# Side-chain changes in an antibody Fv against ribosomal protein uL29

The starting design was an antibody Fv modelled against a largely helical face of uL29, a protein of the bacterial large ribosomal subunit. All structures and effects on binding described here were computed predictions, not measurements.

Target sequence: MKTNELRNLTTAEIEQKTKSLKEELFNLRFQLATGQLDNPTRIREVRKNIARAKTVLRERELGINNG

Starting design: VH: EVQLVESGGGLVQPGGSLRLSCAASGFTLSKITMNWVRQAPGKGLEWVGEIKAKVLGGTTHYAESVKGRFTISRDDSKNSLYLQMNSLKTEDTAVYYCARLDGGYIPPGGEGGGSVPWGQGTTVTVSS VL: DIVMTQTPLSLSVTPGQPASISCKSSQSLVSEFGFSLLNWVLQKPGQSPQRLIYEASNRDSGVPDRFSGSGSGTDFTLKISRVEAEDVGVYYCMQNFPPHTFGQGTKLEIK

In silico complex, binder last:
């Protein structure tokens, strides 16, 4: 998910997406700890998407990129 | 220019059906969550339902008063939003608006600046 | 559903005087990340609604700076520092947690 796609969403939608991504990350870490995860690349992607979502939320808090 | 134009309103008997349209220009509807809002004569605004942005899965959600009777859909090729209304009741009489109900940024090029202007509305009258 | 209660429901103001509209929600409108998800909407006579304020205090582009929004949690206020004839209409607060709900509206008139 690209940062510009997130900028088209409402604040509530970005927050819900962030929550969903955090839940996925928790499940992936559990899979890694139990030897069920073959490739940790998805962990990196989920972390990156959480960071992107938080960046957009911070922009809205500070009022930047609102136009 | 960013615009929303509703159409398809009219007079219908209780139990009847009607389909409303909302044509968007100046932005891509599927990139944002869109809403239907209604206003009964002399009354306030009431949320009817939403269709989520495509990147959020395009799911629909409805007010309890219309759930099971109304269906929201989107046609990306026509950049248009629809409200199919079935089993209409007299309490569904209202002006119907399509709107973006967000707390954030509006794409550049809109004459309303930081917001998408609501459409002009289309009138639905449900009467015997 | 979150209930939004506006006071007053009707307000008659002499031109050039201030006006204040209260909106109270039955639940906190502060999101998990700290945003106050409360909008103010104006419907002028014979017109469609238009958003004035988003996230409690941010003016939309083109909204005069005599309009200001404040508040957090459950208590919100819209203030007009100097009412003008063009400000007549019905003002609604709206909470932005689906299912969205509106206050009853406050009709602003000029004396």
């Amino acid at each position: 998910m690209k940062t510009n796609e997130l900028r088209n969403l409402t604040t509530a939608e970005i927050e819900q997406k962030t929550k969903s991504l955090k839940e996925e990350l928790f499940n992936l870490r559990f899979q890694l700890a139990t030897g069920q995860l073959d490739n940790p690349t998805r962990i990196r992607e989920v972390r990156k998407n959480i960071a992107r979502a938080k960046t957009v939320l911070r922009e809205r808090e500070l009022g930047i990129n609102n136009g | 220019e960013v615009q929303l134009v509703e159409s398809g309103g009219g007079l219908v008997q209780p139990g009847g059906s009607l389909r409303l349209s909302c044509a968007a220009s100046g932005f891509t509807l599927s990139k944002i969550t869109m809403n239907w809002v209604r206003q009964a004569p002399g009354k306030g605004l009431e949320w009817v339902g939403e269709i989520k942005a495509k990147v959020l899965g395009g799911t629909t959600h409805y007010a309890e008063s219309v759930k099971g009777r109304f269906t929201i859909s989107r046609d990306d090729s026509k950049n248009s939003l629809y409200l199919q209304m079935n089993s209409l009741k007299t309490e569904d009489t209202a002006v119907y608006y399509c709107a973006r109900l967000d707390g954030g940024y509006i794409p550049p090029g809109g004459e309303g600046g930081g917001s998408v202007p609501w459409g002009q509305g289309t009138t639905v009258t449900v009467s015997s | 559903d979150i209930v939004m209660t506006q006071t007053p429901l009707s307000l008659s103001v002499t031109p050039g005087q201030p006006a204040s509209i209260s909106c109270k929600s039955s639940q906190s409108l502060v999101s998990e990340f700290g945003f106050s998800l409360l909008n103010w909407v104006l419907q002028k006579p014979g017109q469609s609604p238009q958003r004035l304020i988003y996230e409690a205090s941010n003016r939309d582009s083109g909204v005069p700076d005599r309009f200001s929004g404040s508040g957090s949690g459950t208590d919100f206020t819209l203030k007009i520092s100097r009412v003008e004839a063009e400000d007549v209409g019905v003002y609604y607060c709206m909470q932005n947690f689906p299912p969205h709900t509106f206050g009853q509206g406050t009709k602003l008139e000029i004396k």

Numbering runs sequentially along each chain, and binder residues are labelled heavy or light.

The heavy chain lay mostly along the target's N-terminal segment. Heavy V55 and L56 covered target L9, heavy T33 and K52 made polar contacts with target E13, and heavy I32 and R100 met target N8. On the light chain, S31 and E55 hydrogen-bonded to target E15 and T11, respectively, while light F33 and F35 both rested on target L57. This design was the first reference, and a variant replaced the reference only by outranking it.

## Heavy G103T, G104E and Y105N

Heavy G103T, G104E and Y105N, all in CDR-H3, together left predicted affinity about the same. Heavy E104 formed a salt bridge with target R60 and a hydrogen bond to target T11, and heavy I106 settled against target N8. However, heavy N105 lost most of the tyrosine's packing on target N66, and heavy T103 found no lasting partner. Gains and losses may have cancelled.

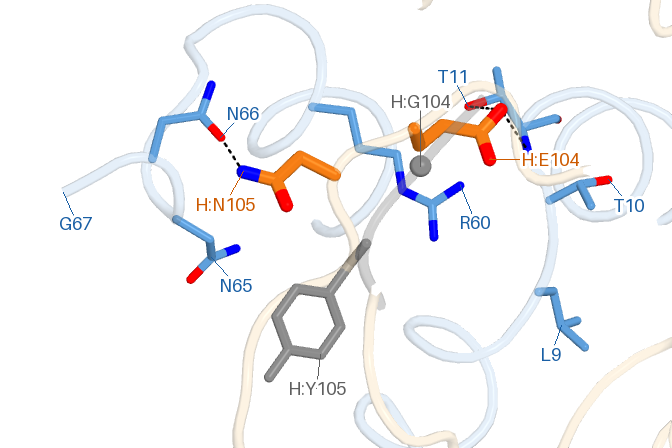
Heavy Y105N and G104E are shown near target T11, R60 and N66, with old side chains gray, new ones orange and target residues blue. Here and below, any dashes link polar atoms that lie close in one sampled model; the text follows the consensus of the predictions, so the two can differ.

## Heavy K52G and D102G, light F33Y

Combining heavy K52G and D102G with light F33Y was predicted to be harmless but brought no advantage. The glycines gave up the salt bridge to target E13 and most of the contact with target T10. The new hydroxyl of light Y33 hydrogen-bonded to target K22, and heavy L56 reached target K17, possibly compensating.

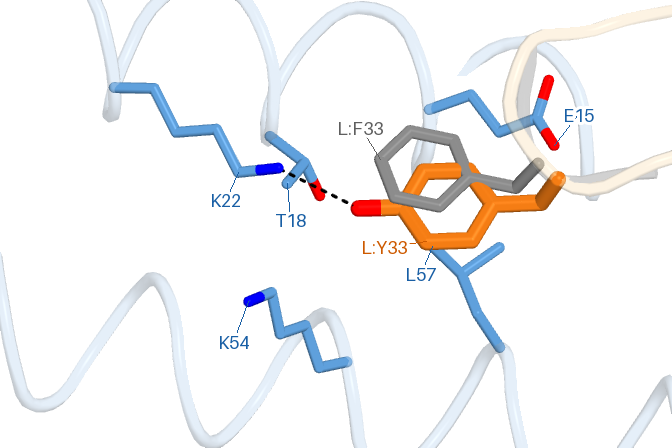
Light F33Y is shown with target E15, T18, K22 and L57.

## Light E32Y

The calculation was indifferent to light E32Y in CDR-L1. The glutamate had only grazed target E15 and K19, whereas the tyrosine lay against K19 and made a backbone hydrogen bond to E15. These added contacts did not translate into a better ranking.

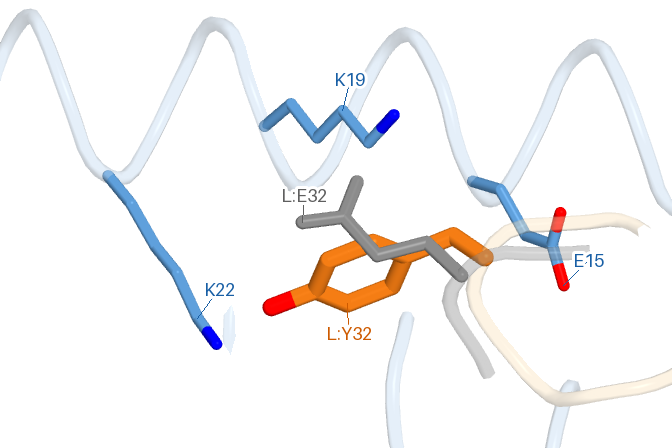
Light E32Y is shown beside target E15, K19 and K22.

## Light F35W

The light F35W variant was predicted to bind more weakly. The phenylalanine had nestled among target T11, L57, R60 and E61, and with tryptophan the Fv could not be placed reliably. The larger indole ring may not have fitted this space between helices.

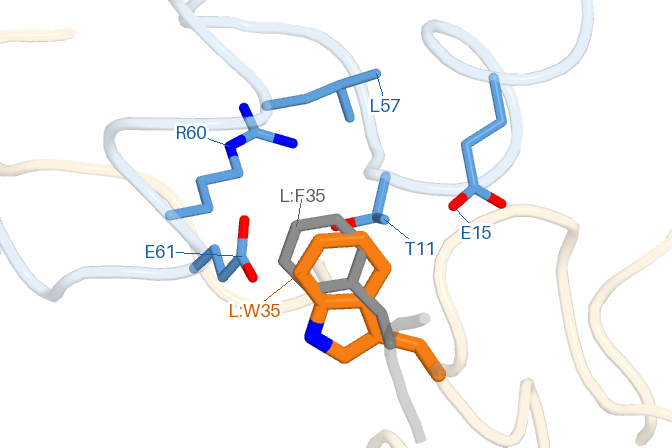
Light F35W is shown among target T11, L57, R60 and E61.

## Heavy L56K

Predicted affinity decreased sharply with heavy L56K in CDR-H2. Leucine had packed against target L9 and E13, and the lysine variant gave no dependable binding arrangement. Although a nearby glutamate might seem to invite a positive charge, leucine's nonpolar fit probably mattered more.

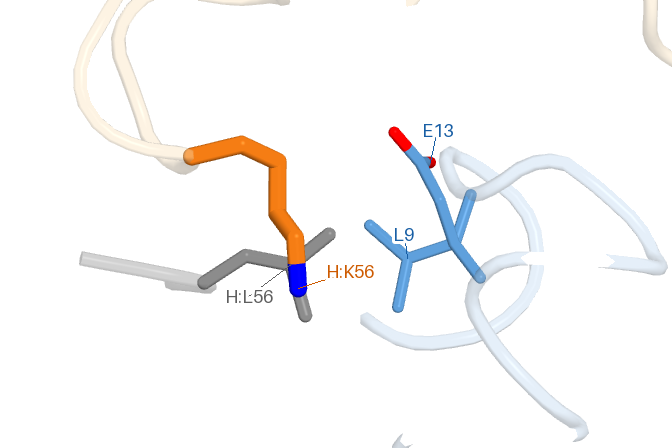
Heavy L56K is shown next to target L9 and E13.

## Light S31N

Light S31N was strongly disfavored by the calculation. The serine had hydrogen-bonded to target E15, but with asparagine the position of the Fv became uncertain. Asparagine can also donate hydrogen bonds, so its greater size or different geometry was the likelier problem.

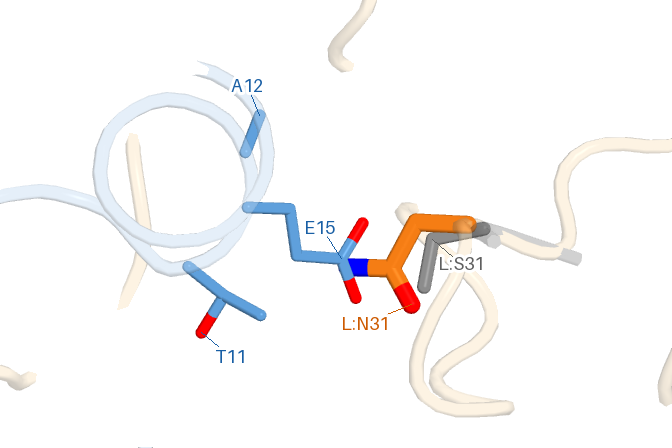
Light S31N is laid onto the reference pose near target T11, A12 and E15.

## Heavy Y105Q

With heavy Y105Q, predicted affinity increased. The glutamine kept the packing on target N66 and added a hydrogen bond between their backbones. Since that bond involved main-chain atoms, the slimmer side chain may have helped by letting CDR-H3 settle against the target's C-terminal tail. This variant became the reference.

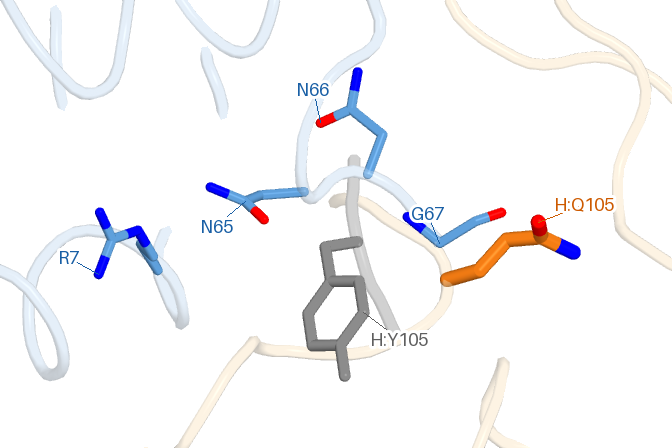
Heavy Y105Q is shown with target R7, N65, N66 and G67.

## Light F33Y

On its own, light F33Y made little difference to predicted affinity. The ring stayed on target E15 and L57 and gained a hydrogen bond to target K22, but no longer packed against target T18. The exchange appeared roughly even, and the reference was unchanged.

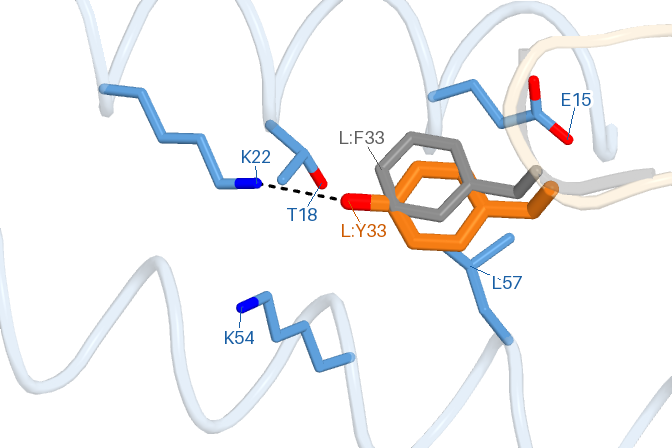
Light F33Y is shown against target E15, T18, K22 and L57.

## Heavy R100H and P108D, light S31K

Together, heavy R100H, heavy P108D and light S31K were predicted to be harmful. Heavy H100 lost the arginine's hydrogen bond to the target N8 backbone, light K31 merely brushed target E15, and heavy position 108 remained without a stable contact. The Fv shifted, and heavy K52 traded its salt bridge with target E13 for a hydrogen bond to target Q16. No single change could be blamed, though the result agreed with a preference for serine at light position 31.

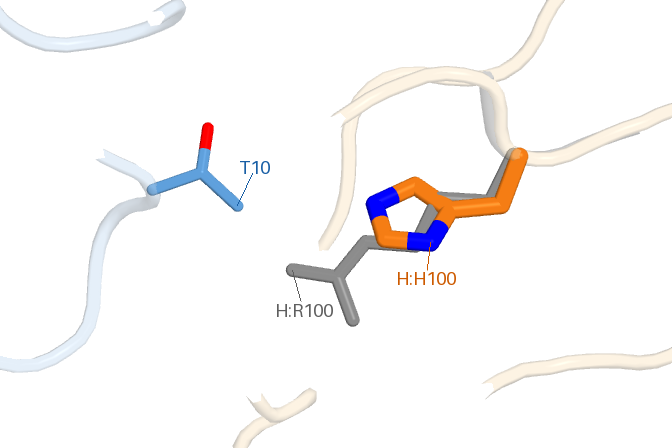
Heavy R100H is shown near target T10, with the old binder laid onto the new pose.

## Heavy L56R

The variant carrying heavy L56R was predicted to bind far more weakly. Leucine's packing on target L9 and E13 gave way to a complex that could not be modelled with confidence. As with lysine, a long, charged side chain seemed a poor substitute for a compact, nonpolar one.

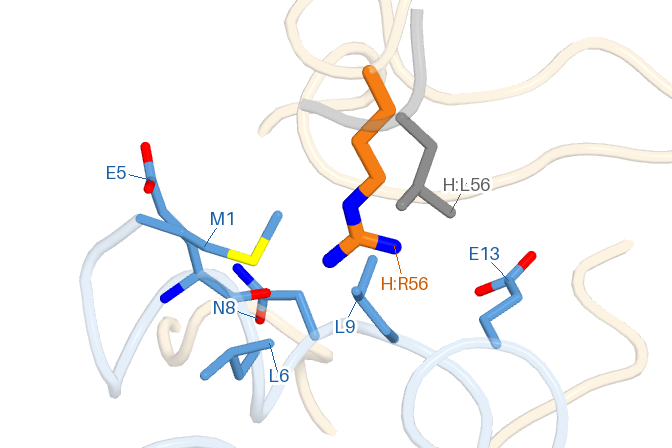
Heavy L56R is laid onto the reference pose near target M1, E5, L9 and E13.

## Heavy D102G and G103Y, light F33Y

The calculation favored the combination of heavy D102G, heavy G103Y and light F33Y. Heavy G102 relinquished most of the contact with target T10, while heavy Y103 packed against target R60, whose long, flat-ended side chain suits an aromatic partner. Light Y33 again hydrogen-bonded to target K22. The gain came despite heavy E50 approaching the like charge of target E13.

Heavy G103Y was a plausible contributor, since the other changes had appeared in neutral variants, but it was never tested alone. All three passed into the new reference.

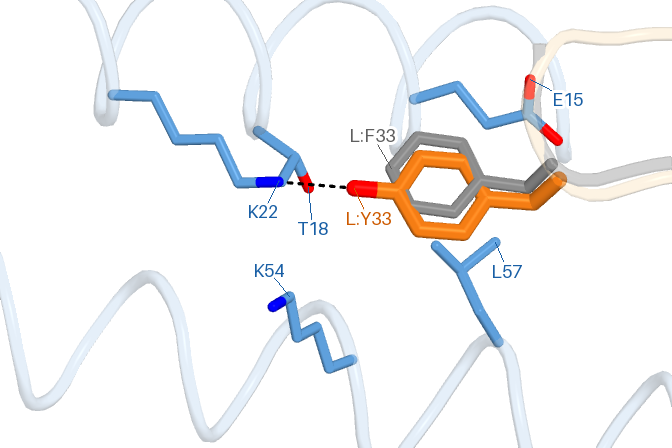
Light F33Y is shown alongside target E15, K22 and L57.

## Heavy L56V

Heavy L56V was predicted to be very harmful. No trustworthy pose remained once the leucine lying on target L9 and E13 was shortened. Valine is nonpolar, so charge alone could not explain the losses at this position. Taken together, lysine, arginine and valine suggested a need for leucine's particular reach and shape.

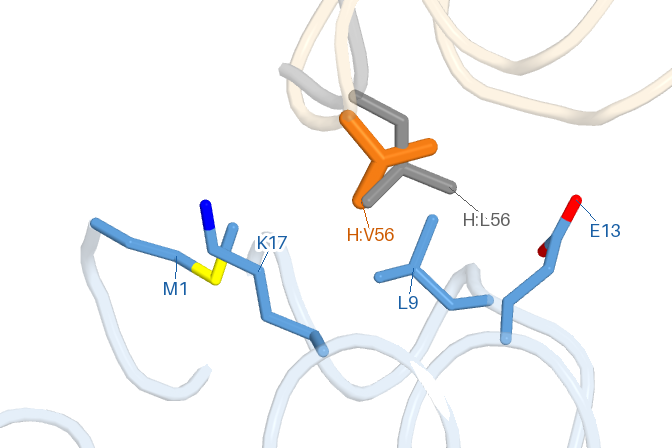
Heavy L56V is shown with target M1, L9, E13 and K17.

## Heavy Y103M

Predicted affinity held steady with heavy Y103M. Methionine preserved the packing on target R60 and also met target N66, while heavy Q105 gained hydrogen bonds to the backbones of target R7 and N65. A sizeable packing surface apparently sufficed without a ring, although the reference kept its tyrosine.

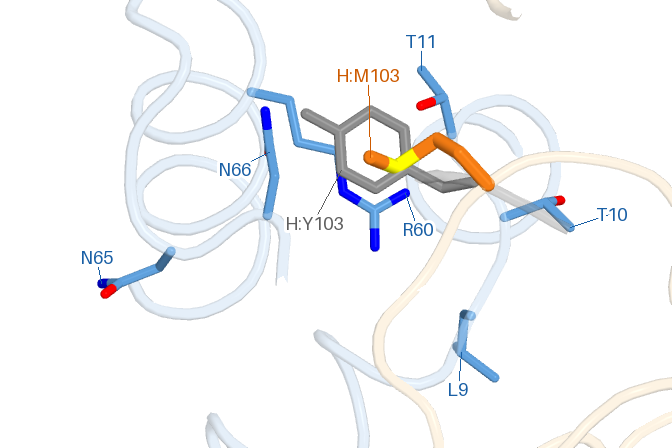
Heavy Y103M is shown near target T11, R60 and N66.

## Light N96D

With light N96D in CDR-L3, the Fv was predicted to bind more tightly. Both asparagine and aspartate only skimmed target A12, so direct contacts did not explain the gain. Elsewhere, heavy Y103 gained backbone hydrogen bonds to target T11 and R60, heavy Q105 bonded to the target R7 backbone, and heavy E50 no longer lay close to target E13. The effect may therefore have been an indirect adjustment of neighbouring loops. The change was carried forward into the reference.

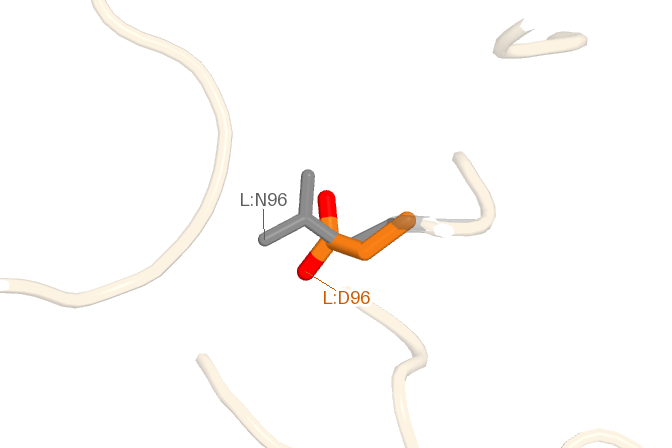
Light N96D is shown with no target residue near enough to be drawn.

## Heavy K52H

Heavy K52H was neither favored nor disfavored by the calculation. Histidine lost the salt bridge to target E13 and made no consistent contact in its place. Along with the earlier variant containing heavy K52G, this suggested that the bridge contributed little, perhaps because pairing charges costs them some hydration.

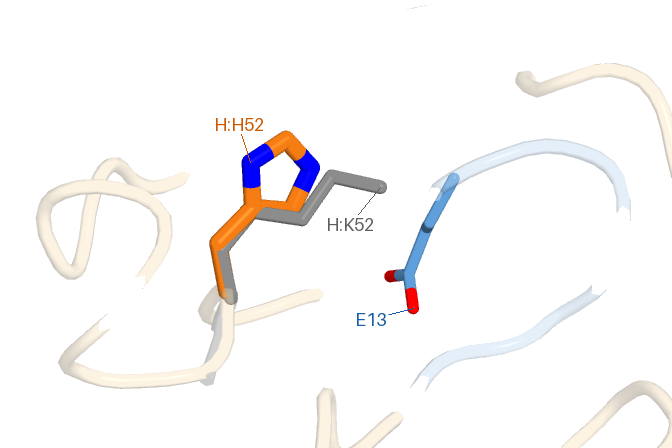
Heavy K52H is shown beside target E13.

## Heavy P108T

The change heavy P108T was predicted to be harmless, without improving on the reference. Proline had made only glancing contact with target N8, and threonine had no steady partner, consistent with a peripheral position. Heavy E50 again approached target E13, with no evident penalty.

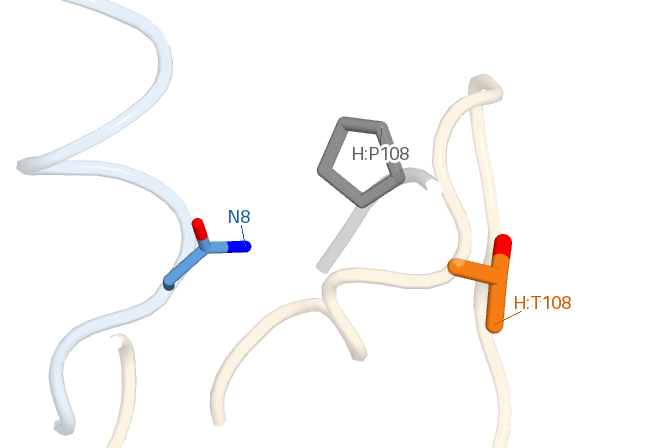
Heavy P108T is shown near target N8.

## Heavy I32V and Q105Y, light P98F

A variant with heavy I32V, heavy Q105Y and light P98F roughly matched the reference in predicted affinity. The shorter heavy V32 loosened its contact with target N8, and light position 98 engaged the target with neither side chain. Heavy Y105 retained the hydrogen bonds to the target R7 and N65 backbones and added packing on N65. Glutamine's earlier advantage may have depended on the surrounding loop, or the accompanying changes may have masked it.

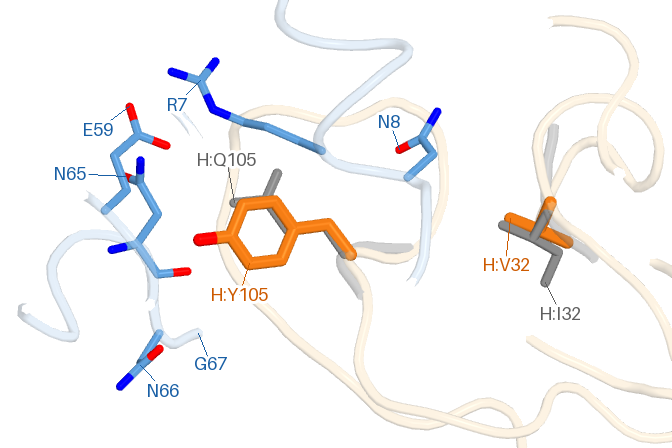
Heavy Q105Y and I32V are shown with target R7, N8, N65 and N66.

## Heavy D102G, G103Y and Y105Q with light F33Y and N96D

The best design overall was the reference established by light N96D, which also carried heavy D102G, G103Y and Y105Q and light F33Y. The calculation strongly favored it over the start, and its interface was predicted with confidence.

Final design: VH: EVQLVESGGGLVQPGGSLRLSCAASGFTLSKITMNWVRQAPGKGLEWVGEIKAKVLGGTTHYAESVKGRFTISRDDSKNSLYLQMNSLKTEDTAVYYCARLGYGQIPPGGEGGGSVPWGQGTTVTVSS VL: DIVMTQTPLSLSVTPGQPASISCKSSQSLVSEYGFSLLNWVLQKPGQSPQRLIYEASNRDSGVPDRFSGSGSGTDFTLKISRVEAEDVGVYYCMQDFPPHTFGQGTKLEIK

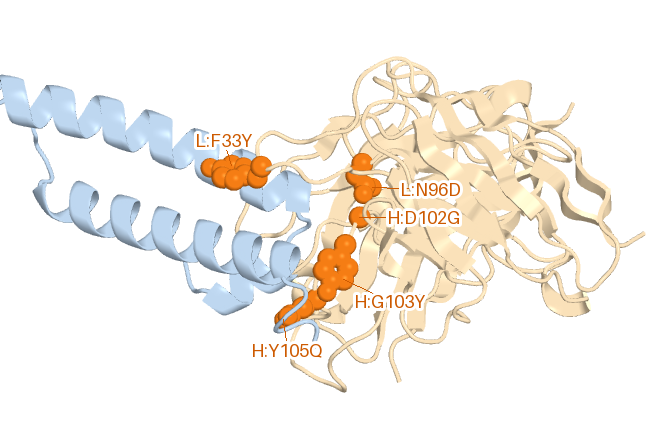
The whole final complex is shown with the target pale blue, the binder pale orange and the side chains that differ from the start as orange spheres.

## What uL29 wants from a binder

The predictions favored a close fit at three positions: leucine at heavy 56 against target L9 and E13, a small hydrogen-bonding serine at light 31 facing target E15, and phenylalanine at light 35 among target T11, L57, R60 and E61. The hydrogen bonds from heavy T33, heavy R100 and light E55 were also present in the final design, but their individual worth was untested.

Around this core, the favored designs placed a large packing residue at heavy 103 against target R60, with tyrosine and methionine ranking alike beside heavy G102. They also had backbone hydrogen bonding from heavy 105, where glutamine helped in the starting loop, and aspartate at light 96. Either phenylalanine or tyrosine served at light 33, while heavy 52, heavy 108 and light 32 tolerated substitution.

The predictions argued against charged or shorter residues at heavy 56, larger residues at light 31 and a bulkier ring at light 35. At those sites, even chemically conservative changes decreased predicted affinity.